Binding an archaeal DUF1894 protein with a helical minibinder

A protein surface that mixes hydrophobic side chains with charged ones poses an awkward problem: a binder has to cover the greasy parts without stripping water from polar groups it cannot pair. This site on an archaeal DUF1894 domain-containing protein was such a surface, built from strands and their adjoining loops.

Target sequence: MDIRLSRPCIEDPTRYIAECHIGKKVSIEKLCGILRNINAKELKCSINLGVARFELEGRSVMIYQSGRVDIRRIRTTDEASDMMNRIIRLIENAL

Starting minibinder, 77 residues: MSKKERKEYKKLVVEFGISLAKIKGNLRLFNLVKRLFKKAEKNATPEQAEKLWRKIVEIDNNGDFTEDKIKEIEKLQ

Folding the sequences together gives this model.
């Protein structure tokens, strides 16, 4: 799993944004169905733009149809990996 | 698409664009991208805002070197 951390430009300097890549394309239509079924917080979807945004466990997550995932408020690569494993299990039917 | 639906779609595109800007850990890049989407919110058609989104995502995906990304995005002003 390819994970990169970048510092939030306007947030807490001890927290990062993790850019992760699933390695597979994501069906945004199926993804958004899954997220609606679980009543995901702060959900916004655009099939046309190929992106969804929601909140998971207090963190903002963006998922792109390319398989890119951005997760905010991450402290370490280990934390990002754990969060990505939870996300992949959550959305596996959209992969 | 109705006039209301076009307005709501443009608003959604701008919201995603600002979300993308917040993901960047470079203040100069954040301010540049945010400014572009705020300008599009005022002045662009929904189609123009969508094209801006697609171009920013493409530039963001094609390199890690923030200075090169800034230069590419400055051309969109």
């Amino acid at each position: 799993m390819d994970i990169r951390l970048s510092r939030p430009c306007i947030e807490d300097p001890t927290r990062y944004i993790a850019e992760c890549h699933i390695g597979k394309k994501v069906s945004i239509e199926k993804l958004c169905g899954i997220l609606r079924n679980i009543n995901a917080k702060e959900l916004k979807c655009s099939i046309n733009l190929g992106v969804a945004r929601f909140e998971l466990e207090g963190r903002s997550v963006m998922i792109y149809q390319s398989g890119r995932v951005d997760i905010r408020r991450i402290r370490t690569t280990d934390e990002a990996s754990d969060m990505m494993n939870r996300i992949i299990r959550l959305i596996e039917n959209a992969l | 698409m109705s006039k209301k639906e076009r307005k709501e779609y443009k608003k959604l595109v701008v919201e995603f664009g600002i979300s993308l800007a917040k993901i960047k850990g470079n203040l100069r890049l954040f301010n540049l991208v945010k400014r572009l989407f705020k300008k599009a919110e005022k002045n662009a058609t929904p189609e123009q805002a969508e094209k801006l989104w697609r171009k920013i995502v493409e530039i963001d995906n094609n390199g890690d070197f923030t200075e090169d990304k800034i230069k590419e995005i400055e051309k969109l002003q």

Nothing here was measured; structures and binding effects alike were computational predictions. Each design was made from, and compared with, the best one up to that point, called the incumbent.

Design 1. p.Trp53Arg: binding was predicted to deteriorate sharply versus the incumbent. Trp53, on the binder's third helix, had rested against target Leu49, Val51 and Tyr64. The arginine variant could not be placed reliably, so its contacts were unknown, but a flexible, charged side chain was probably a poor substitute for an indole on that hydrophobic patch. Tryptophan stayed.

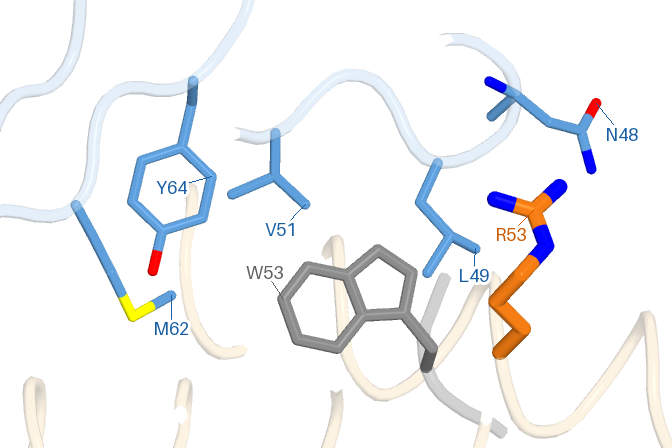
The p.Trp53Arg variant laid onto the incumbent's pose, with the old side chain gray, the new one orange, and target Leu49, Val51 and Tyr64 among the residues in blue. The close-ups each come from a single predicted structure, whose polar contacts are dashed; the text counts only contacts that most of the models share.

Design 2. Were the binder to take on p.Tyr9Met, the predicted result would be a large loss of binding. Tyr9, on the binder's first helix, had hydrogen-bonded to target Asn48, whereas methionine simply lay against Asn48 and Leu49. Binder Leu27 also lost touch with target Cys9. The new packing apparently could not replace what the phenol offered, and the mutation was dropped.

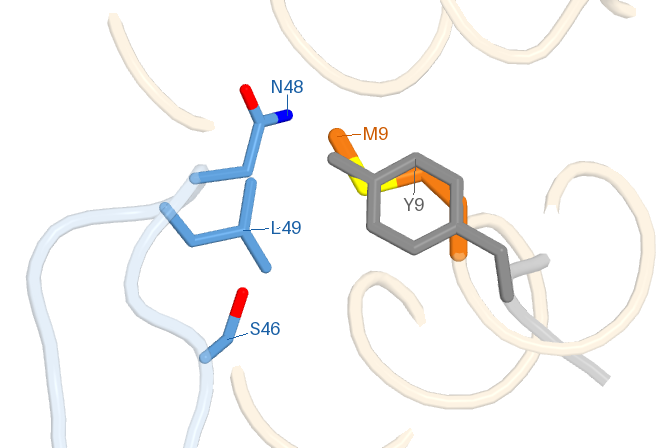
The p.Tyr9Met site beside target Ser46, Asn48 and Leu49.

Design 3. The p.Arg54His variant was expected to bind far more weakly than the incumbent. Arg54, on the binder's third helix, had made a hydrogen bond to the backbone of target Asn48. No trustworthy arrangement of the complex emerged with histidine in this sequence, leaving no new contacts to explain the loss. The starting design remained the incumbent.

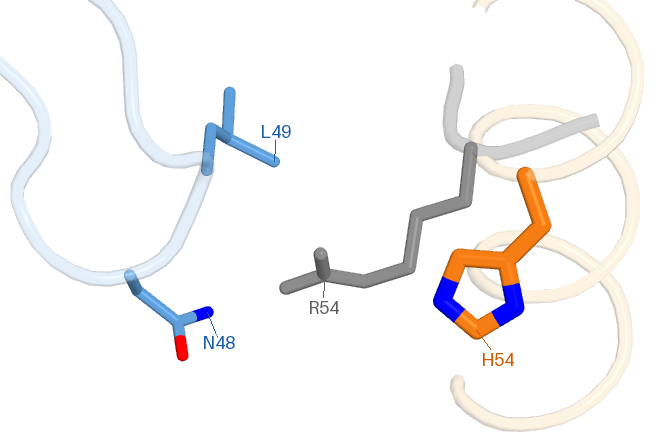
The p.Arg54His variant superimposed on the incumbent's pose, near target Asn48 and Leu49.

Design 4. With p.Ser19Glu, the binder was predicted to hold the target more firmly. At this first-helix position, glutamate gave up serine's hydrogen bond to target Arg53 but still leaned on target Met62. Binder Tyr9 gained packing against target Asn48, as did binder Phe16 against target Met62. A carboxylate may have suited this arginine-rich neighbourhood, although no salt bridge appeared. This design became the incumbent.

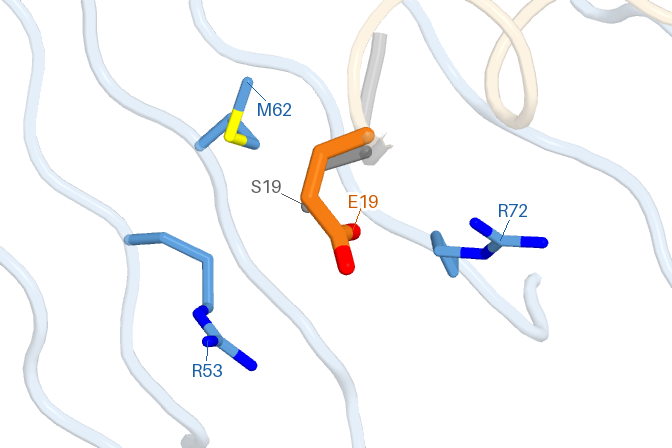
The p.Ser19Glu site with target Arg53, Met62 and Arg72.

Design 5. p.Phe16Val was a computed loss for binding. From the binder's first helix, the phenyl ring had spread across target Lys44, Cys45, Leu49, Val51, Ala52 and Met62; valine only grazed Lys44, Leu49 and Met62. Binder Tyr9 picked up target Leu49, but the short, branched side chain probably left too much of the patch uncovered. Phenylalanine was kept.

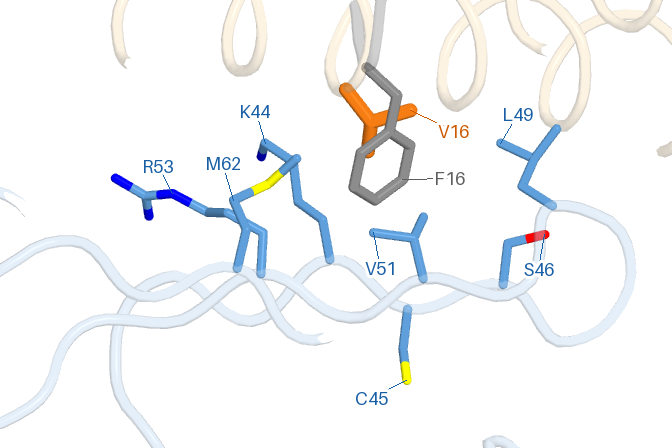
The p.Phe16Val site facing target residues including Lys44, Leu49, Val51 and Met62.

Design 6. p.Tyr9Phe: modelled binding deteriorated versus the incumbent. Binder Tyr9 now sat against target Asn48, and phenylalanine touched both Asn48 and Leu49. Elsewhere, binder Leu12 reached target Ser46, and binder Glu19 gained a salt bridge and a backbone hydrogen bond with target Arg72, while binder Phe16 and Leu27 lost target Cys45 and Cys9, respectively. Both replacements for tyrosine lacked its hydroxyl, suggesting that group mattered, though this incumbent showed no hydrogen bond from it. Tyrosine stayed.

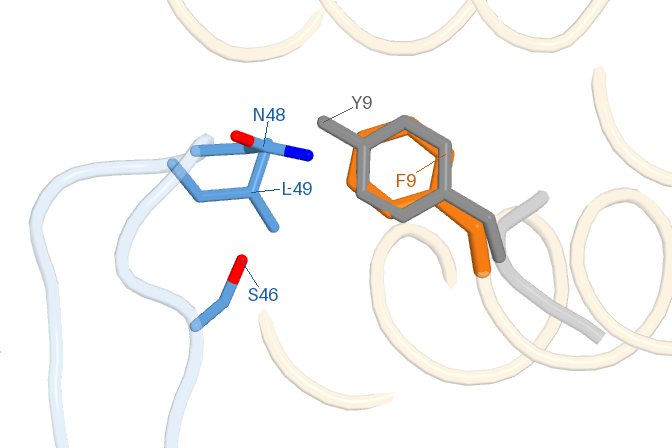
Target Ser46, Asn48 and Leu49 around p.Tyr9Phe.

Design 7. Were the binder to carry p.Glu50Trp, the computed result would be much weaker binding. Glu50, on the binder's third helix, had lain against target Leu49. Tryptophan instead hydrogen-bonded to the backbone of target Asn48, and binder Arg54 lost its own bond there. Binder Glu19 again engaged target Arg72, and binder Leu27 left target Cys9. The bulky ring may have disturbed the fit around this target loop, and it was not kept.

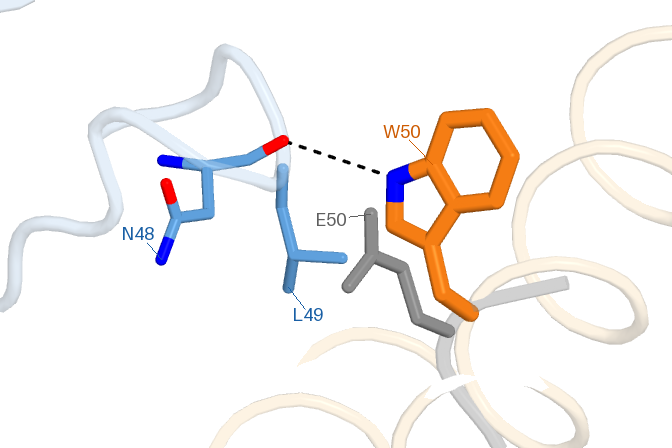
The p.Glu50Trp site next to target Asn48 and Leu49.

Design 8. The p.Arg54His variant, now made with binder Glu19 present, was expected to bind more strongly than the incumbent. Histidine preserved the hydrogen bond to the backbone of target Asn48 and added packing against Leu49. Binder Val57 met target Tyr64, while binder Phe16 lost target Ala52. Only Glu19 distinguished this sequence from design 3, so the compact ring's value apparently depended on its background, in a way the contacts did not explain. Histidine was carried forward.

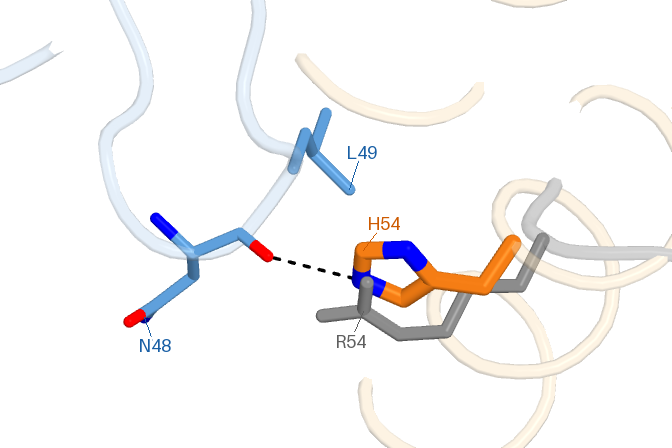
Target Asn48 and Leu49 beside p.Arg54His.

Design 9. With p.Lys24Met, the modelled binder gripped the target more firmly. Lys24, on the binder's first helix, had put a positive charge near target Arg68; neutral methionine merely brushed target Arg7. That arginine gained a salt bridge with binder Asp60 and a backbone hydrogen bond with binder Ile23, although binder Lys22 now sat near the like-charged target Arg72. Relief of repulsion seemed a likelier explanation than methionine's own packing. This design took over as incumbent.

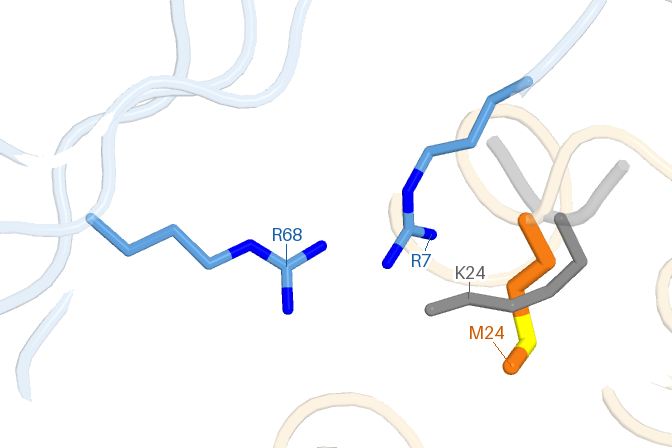
The p.Lys24Met site with target Arg7 and Arg68.

Design 10. p.Ile23Thr was predicted to be roughly binding-neutral. This first-helix residue kept its backbone hydrogen bond to target Arg7, while its packing shifted from target Ile17 and Arg72 to Asp70. A main-chain bond needs no particular side chain, which may explain why a smaller, polar residue was tolerated. The incumbent kept isoleucine.

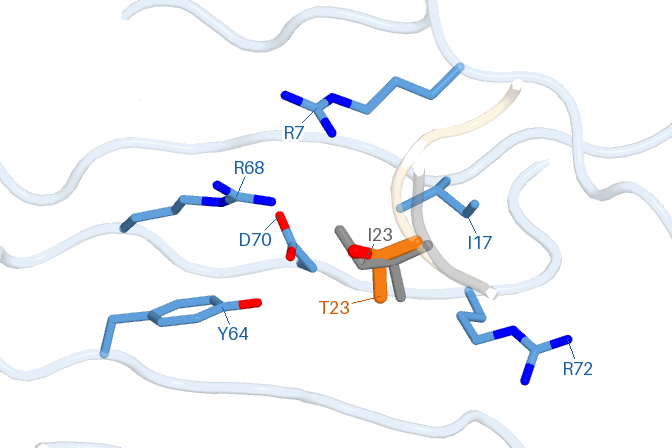
The p.Ile23Thr site among target residues including Arg7, Ile17, Asp70 and Arg72.

Design 11. p.Leu27Ile: computed binding held about steady versus the incumbent. On the binder's second helix, both isomers made only glancing contact with target Ile10. Moving a branch point at the fringe of the interface presumably changed little, and leucine stayed.

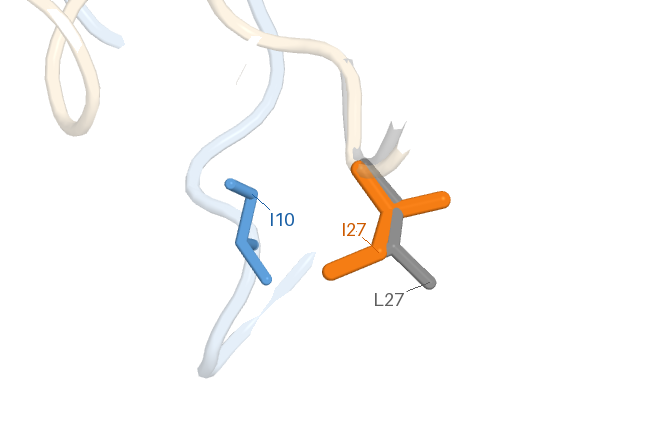
The p.Leu27Ile site near target Ile10.

Design 12. Were the binder to take on p.Glu41Leu, the expected result would be essentially no change in binding. Neither side chain at this second-helix position made lasting contact with the target, so removing the charge probably had little bearing on the interface. The mutation was not adopted.

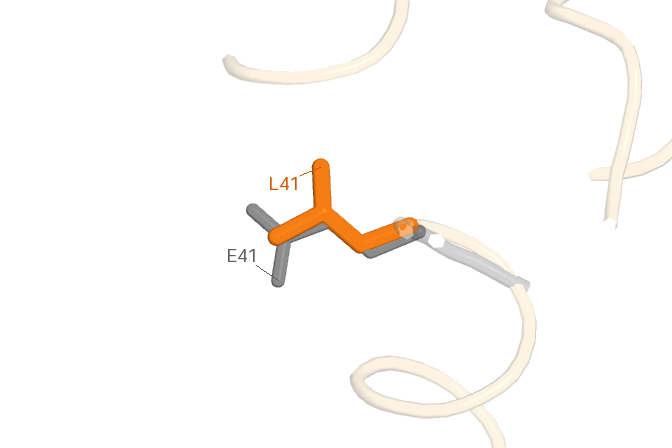
The p.Glu41Leu site, with no target residue near enough to draw.

Design 13. The p.Asp60Ala variant was predicted to bind more weakly than the incumbent. Asp60, on the binder's third helix, had formed salt bridges with target Arg7 and Arg68; alanine offered only a backbone hydrogen bond to Arg68. Binder Ile23 also lost its bond to target Arg7. Binder Asp64 paired with target Arg4 and binder Lys69 no longer crowded target Arg7, but these changes apparently could not make up for the missing carboxylate. Aspartate stayed.

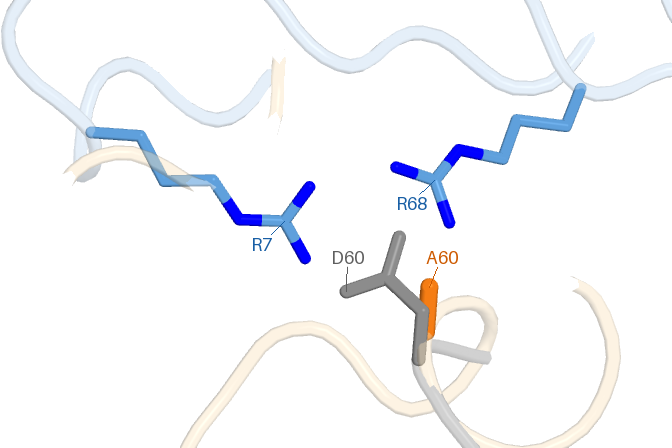
Target Arg7 and Arg68 beside p.Asp60Ala.

Design 14. With p.Trp53Arg in the current background, the binder was predicted to hold the target far less firmly. Here the tryptophan had hydrogen-bonded to the backbone of target Leu49 as well as covering Leu49, Val51 and Tyr64. Arginine again yielded no dependable model of the complex, consistent with a patch ill suited to a positive charge. The incumbent stood.

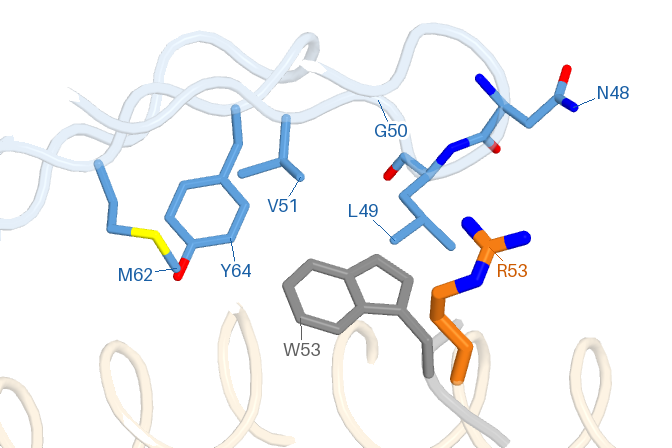
The p.Trp53Arg variant overlaid on the incumbent's pose, with target Leu49, Val51, Tyr64 and their neighbours.

Design 15. p.Val13Ile was about binding-neutral in the predictions. Both side chains reached from the binder's first helix to target Leu49, and the extra methylene found no new partner. Valine seemed sufficient for this contact and was retained.

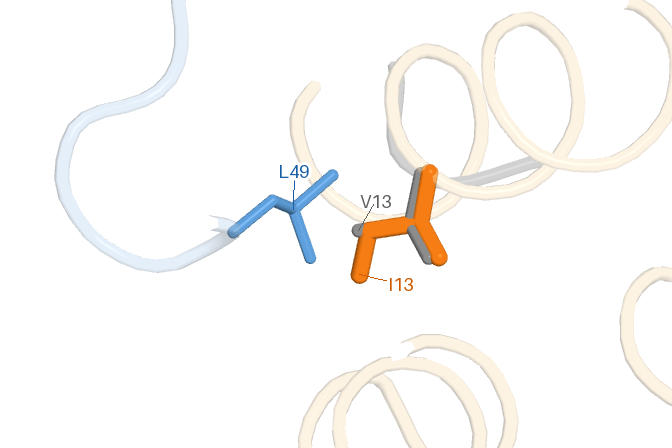
The p.Val13Ile site opposite target Leu49.

Design 16. p.Glu15Gln: predicted binding stayed roughly level with the incumbent's. The salt bridge from this first-helix position to target Lys44 became a hydrogen bond. A neutral polar partner apparently served that lysine about as well as a charged one. Glutamate remained.

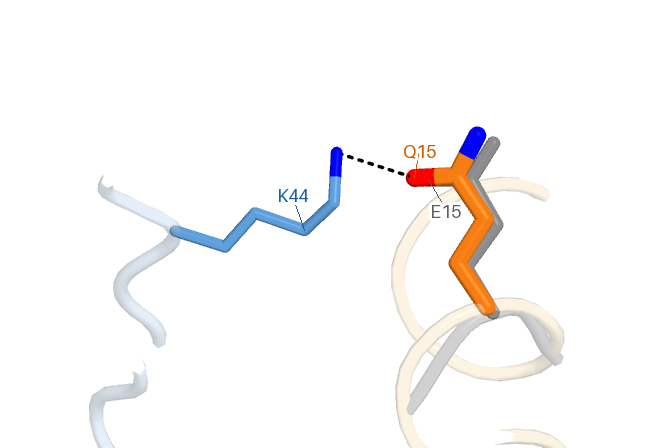
Target Lys44 alongside p.Glu15Gln.

Design 17. Were the binder to carry p.Trp53Leu, the modelled result would be a loss of binding. Leucine still touched target Leu49 but lacked tryptophan's hydrogen bond to that backbone and its reach to Val51 and Tyr64. Binder His54 also let go of target Asn48 and Leu49, while binder Tyr9 settled against them. Hydrophobicity alone seemed insufficient, pointing to the indole's breadth and perhaps its NH donor. Tryptophan was kept.

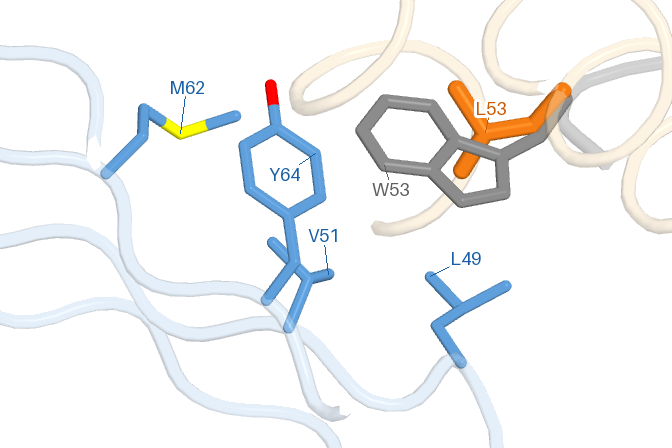
The p.Trp53Leu site with target Leu49, Val51, Met62 and Tyr64.

The best overall was design 9, carrying p.Ser19Glu/p.Lys24Met/p.Arg54His. It had a confidently modelled interface and was predicted to bind far better than the start.

Final sequence: MSKKERKEYKKLVVEFGIELAKIMGNLRLFNLVKRLFKKAEKNATPEQAEKLWHKIVEIDNNGDFTEDKIKEIEKLQ

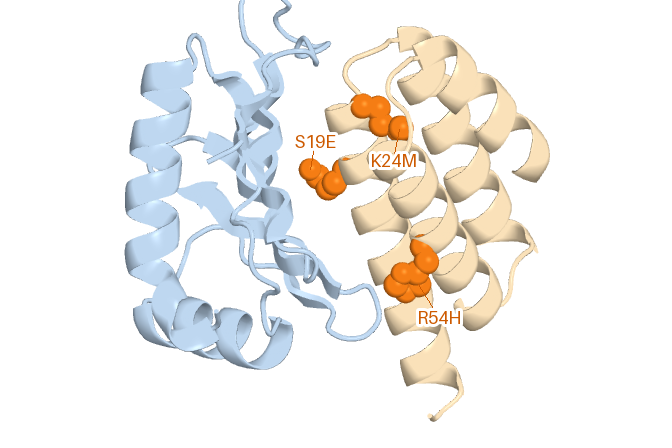
The whole final complex, with the target pale blue, the binder pale orange and the p.Ser19Glu/p.Lys24Met/p.Arg54His side chains as orange spheres.

For this target, the predictions favored large aromatics, binder Phe16 and Trp53, over the patch formed by target Leu49, Val51, Met62 and Tyr64, with binder Leu12 and Val13 packing alongside. Near the target's Asn48 and Leu49 loop, they preferred binder Tyr9 and Glu50, although the tyrosine was not among the final contacts. Binder His54 combined packing with a hydrogen bond to that loop's backbone, but helped only with Glu19 present.

Facing the target's arginines, the predictions favored acidic side chains at binder positions 19 and 60 and a neutral one at 24. The mutations tried at binder positions 13, 15, 23, 27 and 41 made little difference. The binder changes they argued against were shrinking either central aromatic, putting arginine at 53 or tryptophan at 50, replacing Tyr9 with a nonpolar residue, removing the Asp60 carboxylate, and leaving a lysine beside target Arg68.